Refining a minibinder against translation initiation factor IF-3

The target was translation initiation factor IF-3 from Candidatus Wolfebacteria, possibly a single domain of it: MTLSRLLCYFSSIIRNKYTINTQITTKELRVVGSEGENIGVLSRDEALQKAQADGLDLILINAISSPPIAKIASFDKWRYQQEKEEKKQHAHKGGELKQIRITVRAAENDLRRQAQKADEFLKEGHKVEIMMALRGREKSPKMKGWVLEKFHAFVAMITEEHRAASEPKPGGRGMIMQIVKK

The starting design was a minibinder of 63 residues: SRKRERLLRKFLRDDRIAERYWRKTRRILAKTGDFRKAERPNRKFRKWSNRSIRLLLRALAAQ

The site centred on target strands bearing E28, R30, V32, V41, I61, N62 and I69, bordered by loop residues N38 and S65 to P67. Helices near the target's N-terminus and around its W78 to Q89 lay alongside. The binder approached with two helices, the first presenting F11, D15, E19, W22 and R26, and the second F45, S49, N50, I53, L56 and L60.

All structures and binding outcomes described here came from a prediction model and were not measured. Each candidate was made from, and compared with, the best design so far, called the reference.

The first candidate changed N to E at position 50, in the binder's second helix, and was predicted to be harmful. N50 had rested against the target's N38 and formed a hydrogen bond with it. Glutamate is longer, charged and unable to donate a hydrogen bond, which may have spoiled the pairing. The model could not place this binder reliably, and the starting design remained the reference.

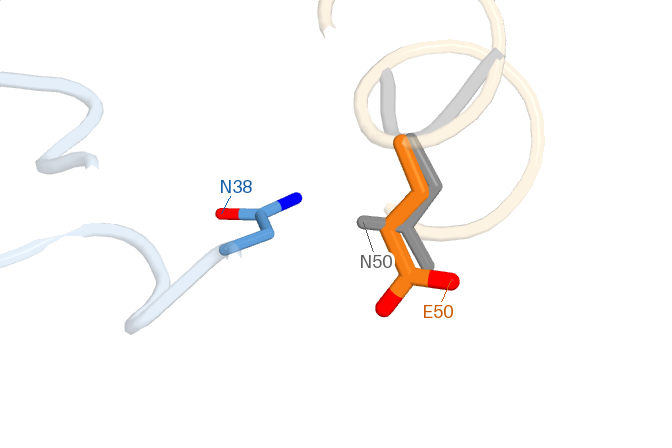
N to E at position 50 beside target N38, with the variant laid onto the earlier pose; close-ups show the old side chain in gray, the new one in orange and target residues in blue. In every panel, a dashed line is a polar contact in that particular model; a bond that most other predictions lack is treated as absent in the text.

Changing N to Y at position 50 was predicted to be deleterious, and the edit was dropped. Again the binding arrangement was uncertain. Tyrosine can form hydrogen bonds, but its hydroxyl sits beyond a bulky ring, probably too far out to meet the target's N38 as the short amide had.

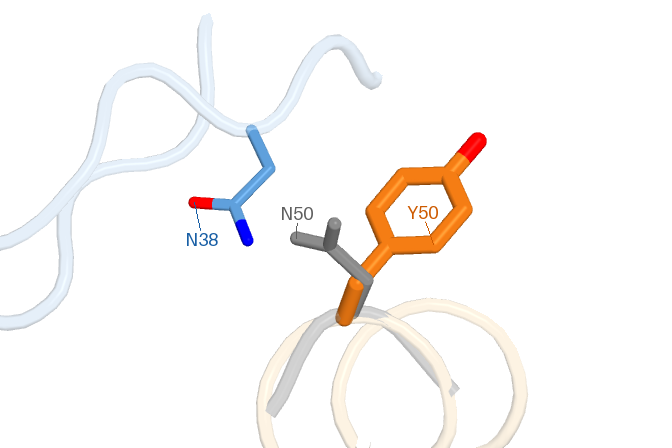
N to Y at position 50 beside target N38, with the variant laid onto the earlier pose.

An edit of Q to Y at position 63, the binder's C-terminus, was predicted to be beneficial. Q63 had only grazed the target's E85 and Q89, and the tyrosine found no lasting partner. Nearby, the binder's L60 gained contact with the target's W78, so the effect may have been indirect; the tyrosine's own contacts did not explain it. This candidate became the reference.

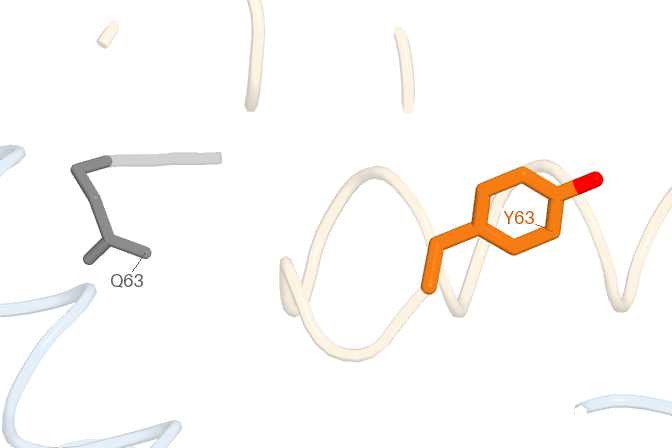
Q to Y at position 63, with the old binder laid onto the new pose and no target residue close enough to be drawn.

Replacing I with M at position 53, in the second helix, was predicted to be very harmful. I53 had nestled against the target's V32 and I69, whereas the methionine variant had no dependable placement. Both side chains are hydrophobic, so shape was the likely issue: compact, branched isoleucine seemed to fit this strand surface better than a long, flexible chain. I53 stayed.

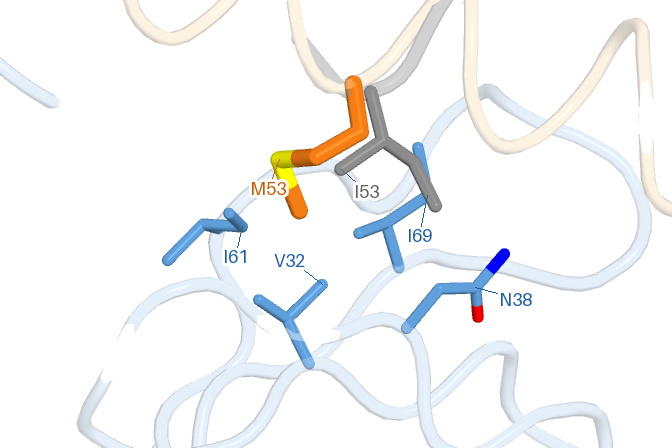
I to M at position 53 among target V32, N38, I61 and I69, with the variant laid onto the earlier pose.

The candidate with N to L at position 50 was predicted to be strongly deleterious and was discarded. Leucine is close to asparagine in size but cannot hydrogen bond to the target's N38, and no trustworthy complex emerged. Taken with the glutamate and tyrosine results, this suggested that the position needed both a short reach and a polar amide.

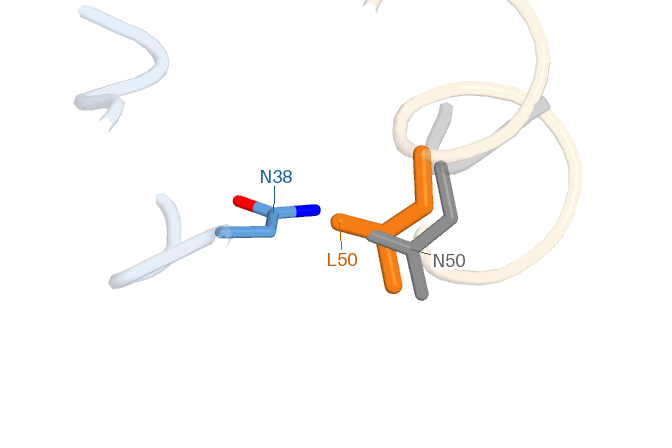
N to L at position 50 beside target N38, with the variant laid onto the earlier pose.

In the first helix, E to Q at position 19 was predicted to be helpful. E19 had simply leaned on the target's S66. Q19 lay against the target's S65 and formed a hydrogen bond to the backbone of S66, while the binder's L12 picked up the target's L6. Glutamine keeps the length of glutamate but loses the charge and adds a donor group, which plausibly suited the exposed backbone of this loop. The edit was carried forward.

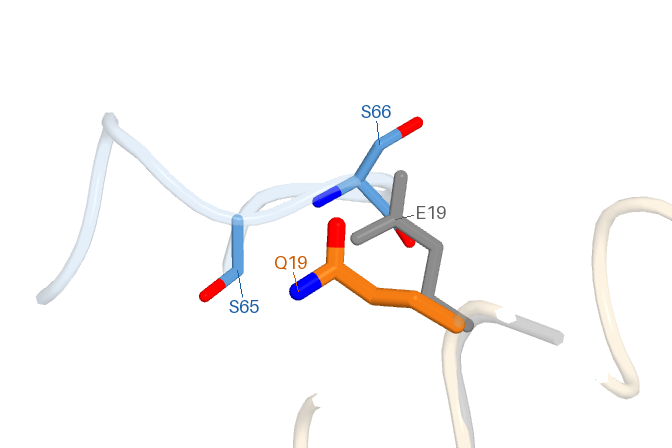
E to Q at position 19, with target S65 and S66.

Exchanging W for L at position 22, also in the first helix, was predicted to be harmful. Leucine still touched the tryptophan's partners, the target's V41 and P67, but the interface shifted around it. The binder's F45 lost the target's R30 and P67, and its R4 lost a salt bridge to the target's E86. New contacts, from binder Q19 to target S66 and from binder S49 and I53 to target N38, evidently did not compensate. The broad indole ring may have helped seat its neighbours, and W22 was retained.

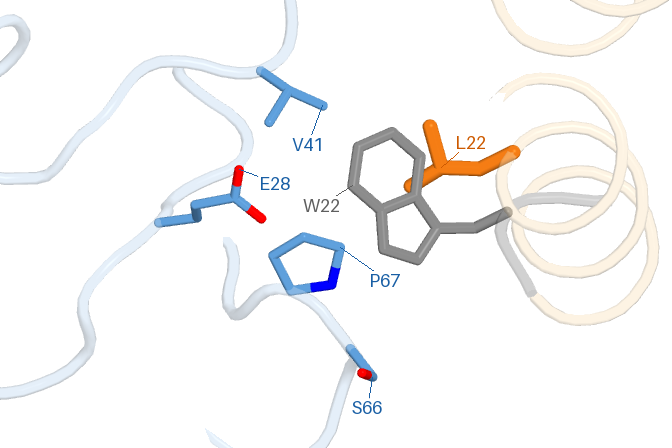
W to L at position 22, with target E28, V41, S66 and P67.

One candidate combined D to E at position 14 with R to F at position 26, both in the first helix, and was predicted to be highly deleterious. D14 had had no regular partner on the target, while R26 had formed a salt bridge with the target's E28. The variant could not be positioned with any certainty. Putting a nonpolar ring opposite that carboxylate was a plausible cause, but the edits were not tested separately. Neither was kept.

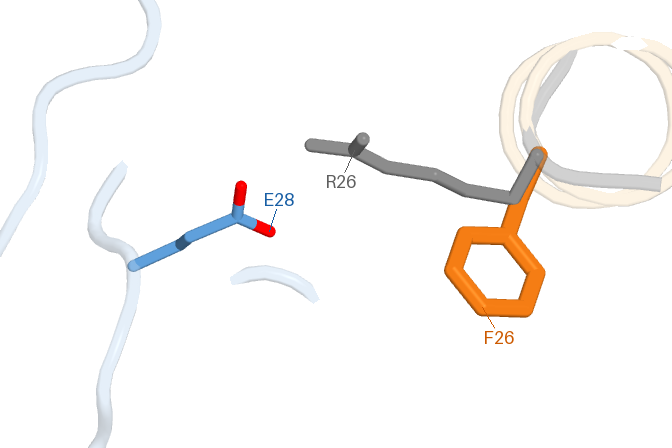
R to F at position 26 beside target E28, with the variant laid onto the earlier pose.

Another paired E to F at position 5 with A to H at position 61, and was predicted to be beneficial. In the first helix, E5 had just brushed the target's L3, whereas F5 lay against the target's F10, a natural partner for an aromatic ring. In the binder's tail, H61 met the target's E85 as alanine had. Elsewhere, binder F11 gained contact with target N62, while binder L12 and R16 let go of target M1. The credit could not be divided between the edits, and both entered the reference.

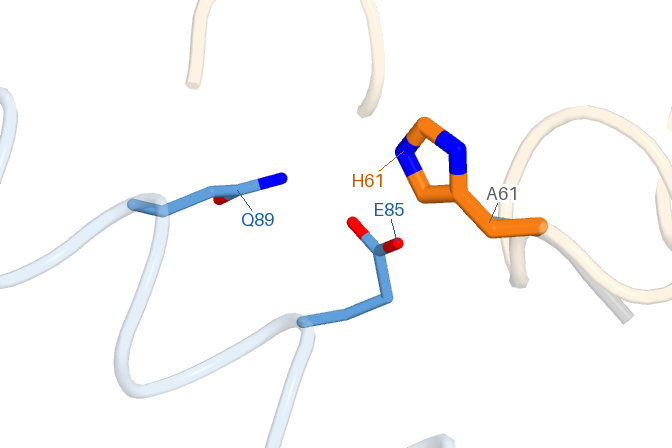
A to H at position 61, with target E85 and Q89.

Reverting Q to E at position 19 was predicted to be deleterious. The glutamate again rested on the target's S66, without the backbone hydrogen bond or the contact with S65. Seeing the same preference in a changed background strengthened the case for a neutral amide beside this loop, and Q19 remained.

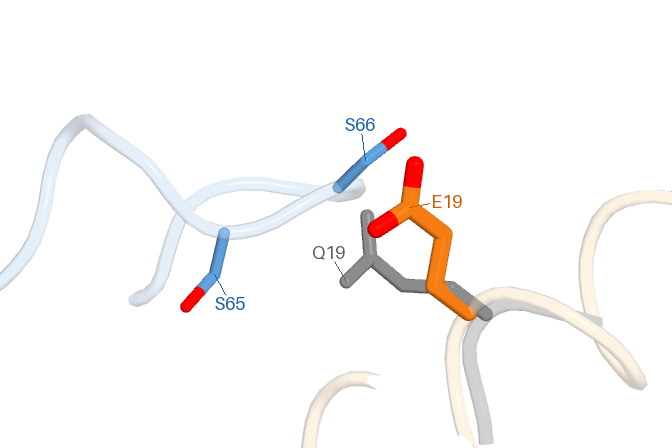
Q to E at position 19, with target S65 and S66.

Together, F to Y at position 45 and H to A at position 61 were predicted to be very harmful. F45, in the second helix, had sat against the target's R30, V41 and P67, and H61 against its E85. The model found no convincing arrangement for the variant. The added hydroxyl may have crowded a snug site, or the histidine may have been missed; this candidate could not distinguish the two. The reference was unchanged.

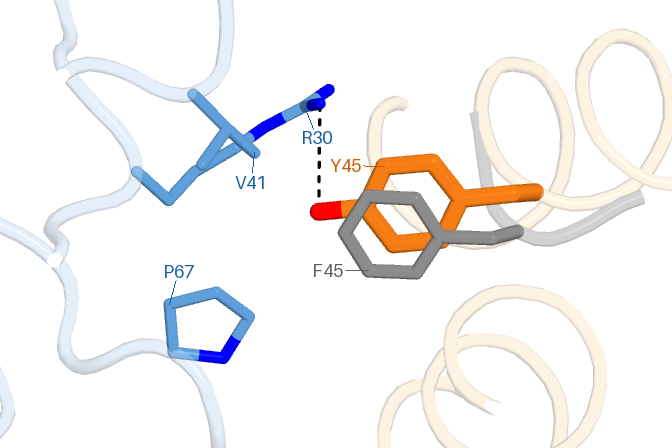
F to Y at position 45, with target R30, V41 and P67.

For F to M at position 11, in the first helix, the edit was predicted to be strongly deleterious. F11 had lain against the target's N62 and I69, but methionine only skimmed N62. The binder's Q19 also lost its hold on the target's S65 and S66, and its I53 lost the target's R30, although its L56 gained the target's N62. A rigid ring here seemed to brace the wider interface in a way that a flexible chain could not. The edit was set aside.

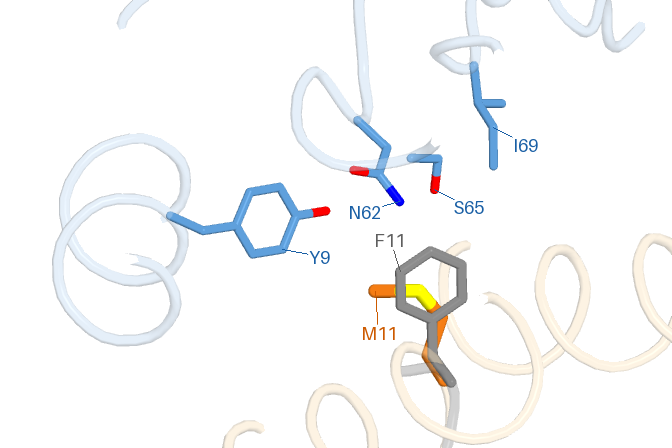
F to M at position 11, with target Y9, N62, S65 and I69.

With F to H at position 11, the edit was predicted to be helpful. Histidine gave up the contact with the target's I69, but lay against its Y9 and formed hydrogen bonds with Y9 and N62. The binder's L12 and R16 also came back into contact with the target's M1. Histidine keeps the flat ring that methionine lacked and adds polar nitrogens, which probably suited these polar neighbours. This candidate became the reference.

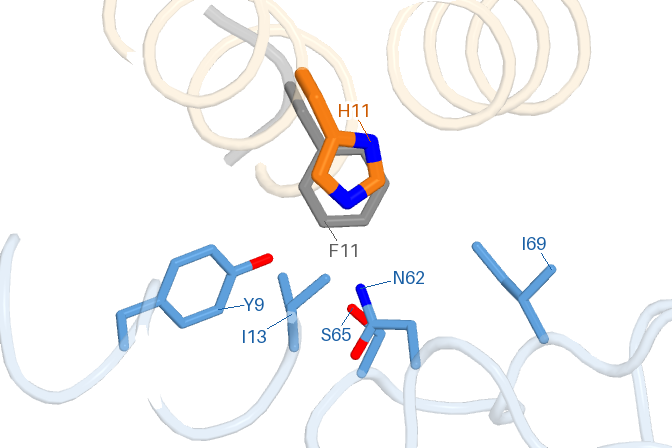
F to H at position 11, with target Y9, I13, N62, S65 and I69.

Shortening L to A at position 56, in the second helix, was predicted to be severely harmful. L56 had covered the target's I61 and I69, and without it the binder's placement became unreliable. A lone methyl group likely left that hydrophobic patch unfilled, so the leucine stayed.

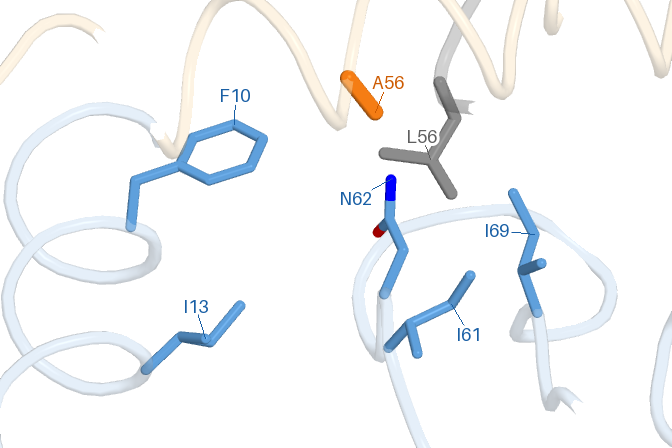
L to A at position 56 among target F10, I13, I61, N62 and I69, with the variant laid onto the earlier pose.

Substituting F with M at position 45 was predicted to be highly deleterious, and the edit was not adopted. No well-defined complex replaced the one in which F45 met the target's R30, V41 and P67. A flat ring can lie along arginine and proline, and methionine presumably could not supply that surface. The result also fitted the earlier tyrosine candidate, although that one had carried a second edit.

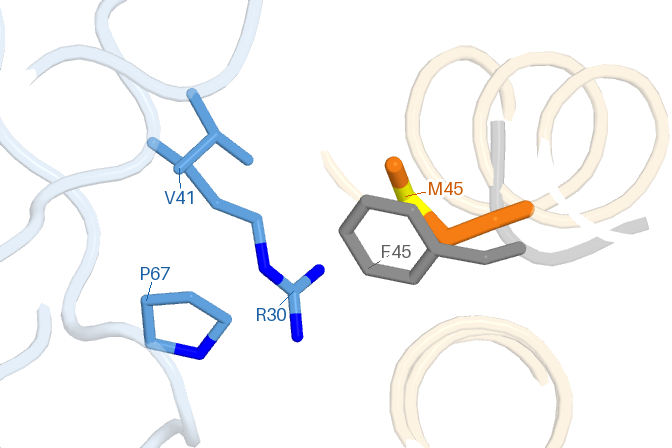
F to M at position 45, with target R30, V41 and P67.

The best design overall was the reference reached with histidine at position 11. It carried E to F at position 5, F to H at position 11, E to Q at position 19, A to H at position 61 and Q to Y at position 63. It was predicted to be far better than the start, with a confidently modelled interface.

Its sequence was: SRKRFRLLRKHLRDDRIAQRYWRKTRRILAKTGDFRKAERPNRKFRKWSNRSIRLLLRALHAY

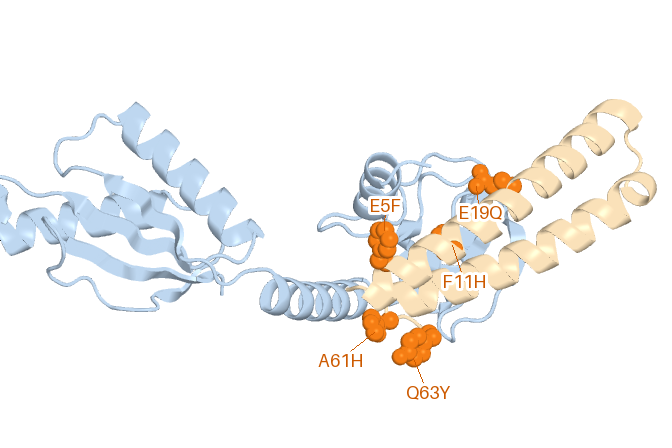
The whole final complex, with the target in pale blue, the binder in pale orange and side chains that differ from the start as orange spheres.

The predictions favored a binder with closely fitted hydrophobic side chains over the target's strands and adjoining loop: W22 and F45 at the target's V41 and P67, I53 at its V32 and I69, and L56 at its I61 and I69. Around these, they favored precise polar partners: a ring able to hydrogen bond at position 11 for the target's Y9 and N62, a neutral amide at position 19 for its S66 backbone, and a short amide at position 50 for its N38. Binder D15 and S49 also engaged target R30, but were never varied.

At the binder's ends, the predictions favored F5 and H61 as a pair, and Y63 for reasons that remained unclear. They weighed against methionine at positions 11, 45 and 53, smaller side chains at 22 and 56, glutamate at 19, and acidic, bulky or nonpolar replacements at 50. Less certainly, they argued against tyrosine at 45 and against giving up the positive charge at 26, opposite the target's E28.